Scientist: A lone phenylalanine stands out among the aliphatic and acidic side chains at this site on an acyl carrier protein from Caulobacterales. The binder is an antibody Fv, numbered sequentially along each chain.

Target: MAQMIPSDDELFDVISKEALIDRATLTREANLEDLGIASLDVISVLFEVEERYGIVVEAEELSDCKTLGELMDKLKDRAQAAASV

Starting design: VH: QVQLQESGPGLVKPSQTLSLTCTVSGYSSTGSVMLNWIRQHPGKGLEWIGYIFNFRRIEYNPSLKSRVTISRDTSKNQFSLKLSSVTAADTAVYYCARHTNTGFYWGQGTLVTVSS VL: DVVMTQSPLSLPVTLGQPASISCRSSQSLNEWLQRLFLEWFQQRPGQSPRLLIYGASNRASGVPDRFSGSGSGTDFTLKISRVEAEDVGVYYCYQLGLYSATFGQGTKLEIK

The predicted pose of the binder on its target:
Amino acid sequence: MAQMIPSDDELFDVISKEALIDRATLTREANLEDLGIASLDVISVLFEVEERYGIVVEAEELSDCKTLGELMDKLKDRAQAAASV
Amino acid sequence: QVQLQESGPGLVKPSQTLSLTCTVSGYSSTGSVMLNWIRQHPGKGLEWIGYIFNFRRIEYNPSLKSRVTISRDTSKNQFSLKLSSVTAADTAVYYCARHTNTGFYWGQGTLVTVSS
Amino acid sequence: DVVMTQSPLSLPVTLGQPASISCRSSQSLNEWLQRLFLEWFQQRPGQSPRLLIYGASNRASGVPDRFSGSGSGTDFTLKISRVEAEDVGVYYCYQLGLYSATFGQGTKLEIK
Repeated sequence: MAQMIPSDDELFDVISKEALIDRATLTREANLEDLGIASLDVISVLFEVEERYGIVVEAEELSDCKTLGELMDKLKDRAQAAASV
Repeated sequence: QVQLQESGPGLVKPSQTLSLTCTVSGYSSTGSVMLNWIRQHPGKGLEWIGYIFNFRRIEYNPSLKSRVTISRDTSKNQFSLKLSSVTAADTAVYYCARHTNTGFYWGQGTLVTVSS
Repeated sequence: DVVMTQSPLSLPVTLGQPASISCRSSQSLNEWLQRLFLEWFQQRPGQSPRLLIYGASNRASGVPDRFSGSGSGTDFTLKISRVEAEDVGVYYCYQLGLYSATFGQGTKLEIK
């Protein structure tokens, strides 16, 4: 059985909720540094993604993202890899 | 402003379970909260025991995982540490600590001695 | 399973002189959503630790500007530009991962 692969809108909703960021500022082009996600809220986002989509996130896979779109694509790739069993 | 207070027996006999409670007061954080247990053996450095993140996700130091339980009582602003099958090697000052987006706050620590 | 290694473990310093403490991680500490979880704590004699530096380079509230942090990847440094008597104590680096956290062994700073 395949796990769900999150949509852009689903990921935006998780980030908005867990990081308390205005949903309207979330676009694929958004610079991650400019979003200002508080330090521990980053962890909350990552755990919520793991819980919803079964993604086990390791720090090295996300370290070179500059835009939200790049981060989201890596998360989707991890969800797709987990579903390919 | 944020205060943490460890409480529990200061003396525990070998093979028993060490049980501590941390009471958190002055809580005013928005966003995520990580609650830690950390210990310091006499004359030694700090050793991370485990945490509760956002009152649901629990992670443990792998070297202690088989003996450690961390839990929270949501109705009392408290969280607890249980360490089973203790030996003299578990004698240490035990700290609770609260990591938030605004800082990292430590309790004053409580010495637990494991002795016959 | 990240090991944090501090150097030196004992650091005698003359008052007013600079001090430098190294912390090396067994694997690269990378930013998650632009956040790096590398911290420095100070523990004065007989006291609980307190936060000095977070995110490798940011001073915590109330920390004097003679303290600074730097580094990335596997190599991190805490510097004190002019050591004062109140700086005596043990300094720990600390990393927070998603599933665990690790302290360095500590560096004991003493006045010569």

Colleague: All structures and effects on binding here are computed, so they are plausible guesses rather than measurements. I label binder residues heavy or light; the rest are the target's.

Scientist: What about histidine in place of heavy Arg57 and leucine in place of light Arg35?

Colleague: The pair is expected to help and carries forward. Heavy His57 still lies against Phe47, trading the arginine's Glu50 salt bridge for contact with Glu51. Light Leu35 only grazes Glu33, where arginine met Ser39, Val42 and the Ile37 backbone. The binder shifts, bringing heavy Met34 against Leu40 and light Trp32 against Leu32; that nonpolar contact may outweigh the lost polar bonds.

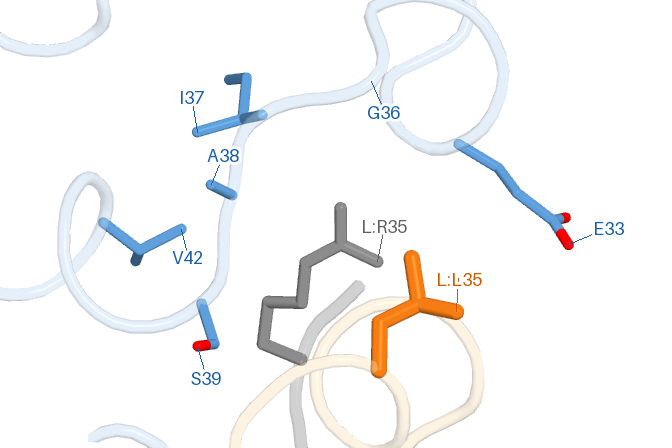
Leucine (orange) in place of light Arg35 (gray), with target residues including Glu33, Ile37 and Ser39 in blue. Only one of the repeated predictions is pictured each time, with dashes for its possible hydrogen bonds; the discussion ignores those that don't recur across predictions.

Scientist: Next, arginine in place of both heavy Phe53 and light Leu98, with asparagine in place of heavy Thr100?

Colleague: That is expected to hurt badly. The pose moves, and heavy Arg53 hydrogen-bonds to Ser44 and keeps Phe47 but abandons Leu40 and Ile43. Light Arg98 leaves Leu46 for Glu58 and the Val57 backbone, while heavy position 100 still skims Leu40. Charged groups probably cover this greasy surface poorly.

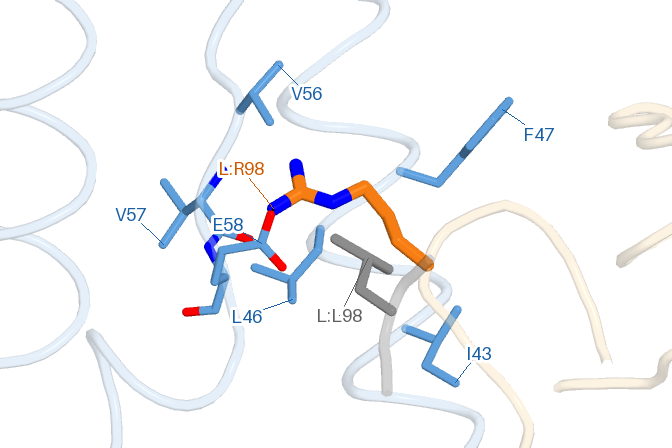
Arginine in place of light Leu98, with target Leu46, Val57 and Glu58.

Scientist: And serine in place of heavy Asn54, plus arginine in place of light Trp32?

Colleague: This mutant is expected to hurt. Light Arg32 merely brushes Ser63, where tryptophan covered Leu32 and Val42, and heavy Ser54 loses a faint touch on Ser44. Lost hydrophobic packing seems the likelier cause.

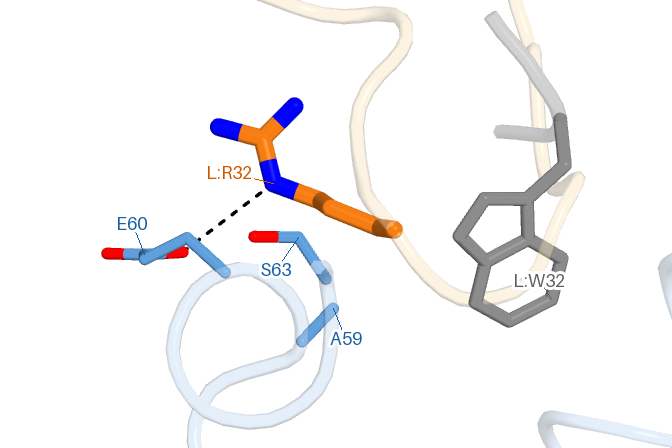
Arginine in place of light Trp32, with target Ala59, Glu60 and Ser63.

Scientist: How about lysine in place of heavy Glu59 and aspartate in place of light Asn30?

Colleague: Little change is expected, so neither is kept. Heavy Lys59 rests more fully on Phe47, but light Asp30 gives up packing and a backbone hydrogen bond at Ser63, scarcely reaching Glu60. Gain and loss may cancel.

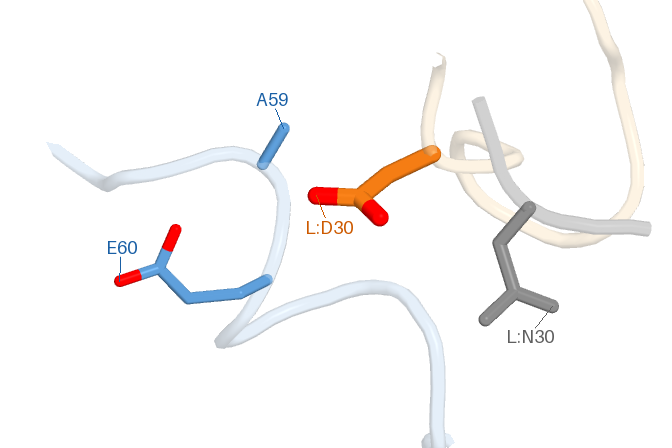
Aspartate in place of light Asn30, with target Ala59 and Glu60.

Scientist: What of phenylalanine in place of light Leu96, leucine in place of light Gly97 and valine in place of light Leu98?

Colleague: Together they are expected to help, giving the best design so far. Light Phe96 extends from Ile43 to Ser39 and Leu40, light Leu97 reaches Ala59, and light Val98 adds Ile43 while keeping Leu46. Fuller coverage of this largely nonpolar surface is a plausible reason, though no single edit can claim it.

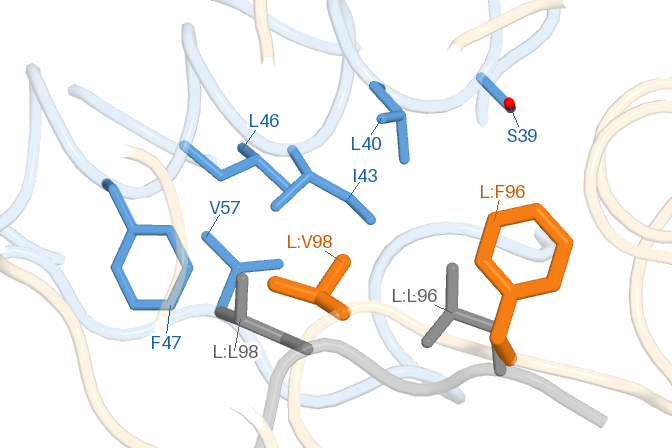
Valine in place of light Leu98 and phenylalanine in place of light Leu96, with target Leu40, Ile43 and Leu46.

Scientist: Then methionine in place of heavy Arg56, tyrosine in place of light Leu29 and isoleucine in place of light Leu97?

Colleague: The expected effect is neutral, and the design stays put. Heavy Met56 loses the Glu51 salt bridge, light Tyr29 keeps Ala59, and light Ile97 slips off it. A new hydrogen bond from light Tyr99 to Glu50 may compensate.

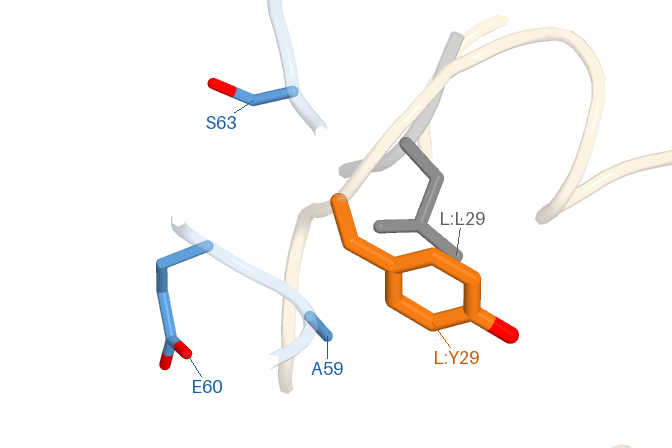
Tyrosine in place of light Leu29, with target Ala59, Glu60 and Ser63.

Scientist: Suppose asparagine goes in place of both light Glu31 and light Leu36?

Colleague: Those edits are expected to hurt. Light Asn36 loses the leucine's contact with Ser39, while light Asn31 gains only glancing contacts with Ala59 and Ser63. The binder also shifts, and light Asn30 loses hydrogen bonds to the Leu62 and Cys65 backbones.

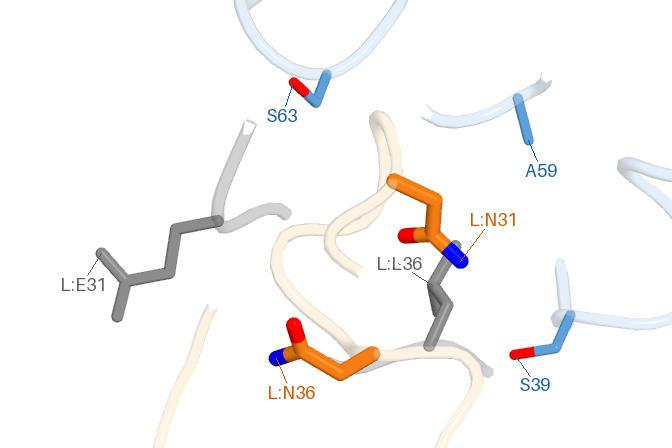
Asparagine in place of light Leu36 and light Glu31, with target Ser39, Ala59 and Ser63.

Scientist: And valine in place of heavy Asn54, with asparagine in place of light Ser28?

Colleague: No real difference is expected, and neither stays. Both seem peripheral: heavy Val54 drops a marginal Ser44 contact, and light position 28 grazes Ser63 either way.

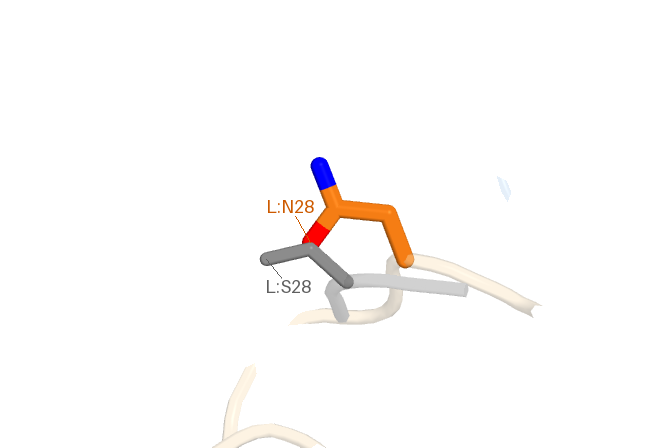
Asparagine in place of light Ser28.

Scientist: What about lysine in place of heavy Glu59, asparagine in place of light Glu31 and alanine in place of light Gln34?

Colleague: This combination is expected to help and becomes the best design so far. Heavy Lys59 settles against Phe47, which glutamate hardly reached. Neither light position has a steady contact before or after, and light Asn30 loses its bonds to Leu62 and Cys65, so contacts explain little. Shedding negative charge may suit this acidic target, though the first two edits bring no gain in their earlier pairings.

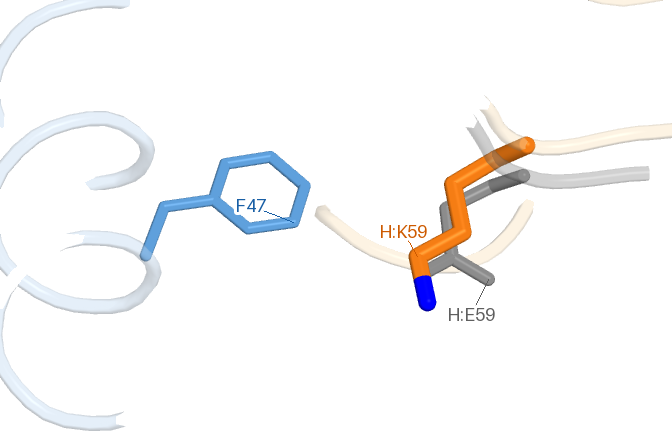
Lysine in place of heavy Glu59, with target Phe47.

Scientist: Now asparagine in place of heavy Thr100, valine in place of light Leu36 and alanine in place of light Leu97?

Colleague: They are expected to hurt. Light Val36 loses Ser39 and light Ala97 loses Ala59, presumably because both are too short. Heavy position 100 stays at the fringe of Leu40.

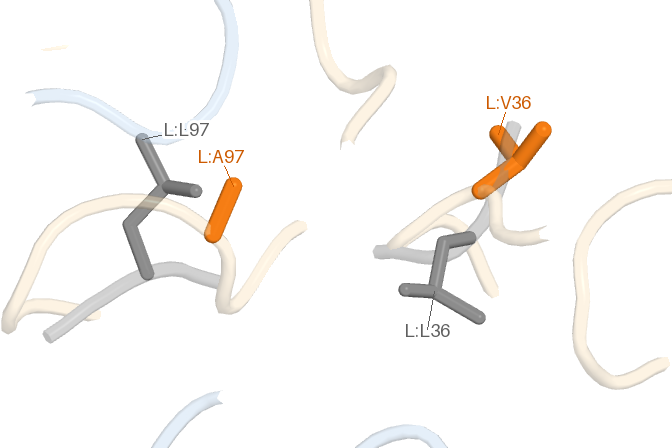
Valine in place of light Leu36 and alanine in place of light Leu97.

Scientist: How does proline in place of light Trp32 fare, with asparagine in place of light Leu36?

Colleague: It is expected to hurt. Light Pro32 meets Leu62 instead of Leu32 and Glu33, and light Asn36 lets go of Ser39. Light Leu33 moves onto Leu32, Ile37 and Leu71, apparently without making up the loss.

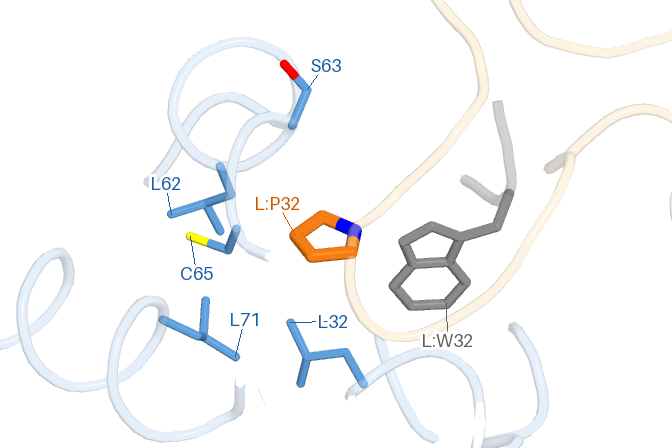
Proline in place of light Trp32, with target Leu32, Leu62 and Leu71.

Scientist: And phenylalanine in place of heavy His99, tyrosine in place of light Leu36 and serine in place of light Phe96?

Colleague: That set is expected to hurt severely. Heavy Phe99 still skims Leu40 and light Tyr36 keeps Ser39, but light Ser96 retains only a trace of Ile43 where the ring spanned Ser39, Leu40 and Ile43. Uncovering that patch is the likeliest cost.

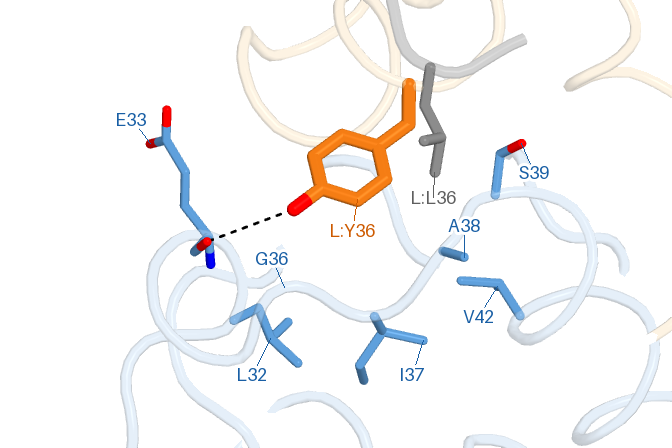
Tyrosine in place of light Leu36, with target Ile37, Ser39 and Val42.

Scientist: What of threonine in place of heavy Ser32, phenylalanine in place of light Trp32 and valine in place of light Leu36?

Colleague: These are expected to hurt a great deal. Heavy Thr32 keeps Leu40 and adds a hydrogen bond to Asp41, but light Phe32 leaves Leu32 and Glu33 for Val42, Leu62 and Leu71. Light Val36 loses Ser39, and light Leu97 loses Ala59. The contacts don't fully explain so large a drop.

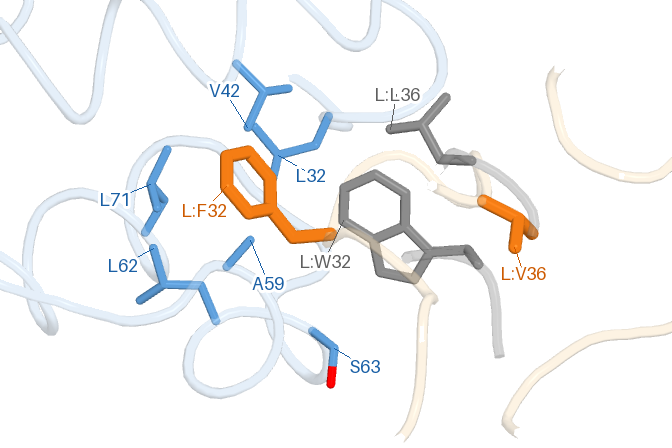
Phenylalanine in place of light Trp32 and valine in place of light Leu36, with target Leu32, Val42 and Leu62.

Scientist: Then isoleucine in place of light Leu29, threonine in place of light Leu36 and phenylalanine in place of light Leu97?

Colleague: On balance they are expected to hurt. Light Phe97 adds Leu46 and Glu58 to Ala59, and light position 29 remains out of contact. Light Thr36 loses Ser39, which may matter more than the ring's added reach.

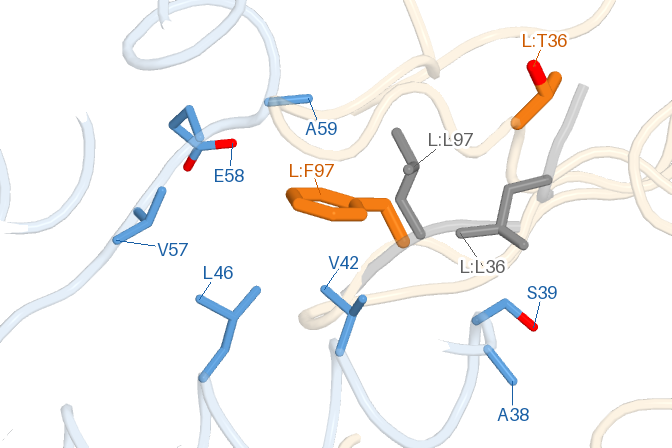
Phenylalanine in place of light Leu97 and threonine in place of light Leu36, with target Ser39, Leu46 and Ala59.

Scientist: How about isoleucine in place of heavy Thr100, histidine in place of light Trp32 and asparagine in place of light Leu36?

Colleague: The trio is expected to hurt. Light His32 keeps Leu32 and gains hydrogen bonds with Glu33 and the Ser63 backbone, but light Asn36 loses Ser39, and heavy Ile100 still only brushes Leu40. New hydrogen bonds must repay the cost of displacing water, and these may not.

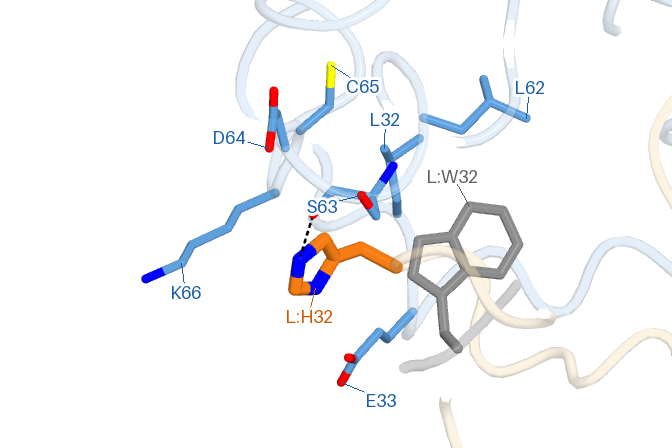
Histidine in place of light Trp32, with target Leu32, Glu33 and Ser63.

Scientist: And aspartate in place of heavy Tyr51, serine in place of heavy Asn101 and phenylalanine in place of light Leu29?

Colleague: This mutant is expected to hurt. Heavy Asn101 lies against Ala38 and Leu40 and hydrogen-bonds to Asp41 and the Leu40 backbone; serine hardly reaches them. Heavy Asp51 loses a slight Phe47 contact and adds a possibly unwelcome negative charge. Light position 29 has no steady partner either way.

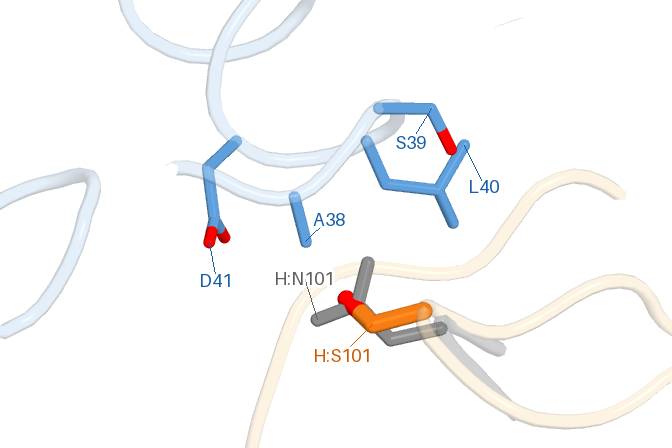
Serine in place of heavy Asn101, with target Ala38, Leu40 and Asp41.

Scientist: Which design comes out best overall?

Colleague: The one carrying heavy His57 and Lys59 with light Asn31, Ala34, Leu35, Phe96, Leu97 and Val98. It is predicted to be far better than the start, with a confidently modelled interface.

Its sequence: VH: QVQLQESGPGLVKPSQTLSLTCTVSGYSSTGSVMLNWIRQHPGKGLEWIGYIFNFRHIKYNPSLKSRVTISRDTSKNQFSLKLSSVTAADTAVYYCARHTNTGFYWGQGTLVTVSS VL: DVVMTQSPLSLPVTLGQPASISCRSSQSLNNWLALLFLEWFQQRPGQSPRLLIYGASNRASGVPDRFSGSGSGTDFTLKISRVEAEDVGVYYCYQFLVYSATFGQGTKLEIK

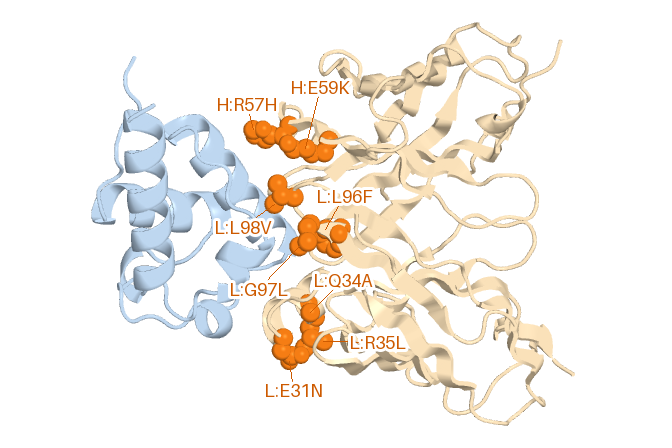
The final complex, with the target pale blue, the binder pale orange and side chains changed from the start as orange spheres.

Scientist: So what does this target want from a binder?

Colleague: The predictions favor broad nonpolar cover over Leu40, Ile43 and Phe47, with aromatic rings at heavy 53 and light 96, and heavy His57 and Lys59 against Phe47. They favor an asparagine at heavy 101 to bond with Asp41 and the Leu40 backbone, tryptophan at light 32 against Leu32, and leucines at light 36 and 97 to reach Ser39 and Ala59.

They disfavor charged or small polar replacements for the central rings, and probably extra negative charge. Extra hydrogen bonds seem a poor trade for lost packing there. Every mutant replacing light Trp32 or light Leu36 is expected to hurt, but the edits always come in groups, so each position's preference remains an inference.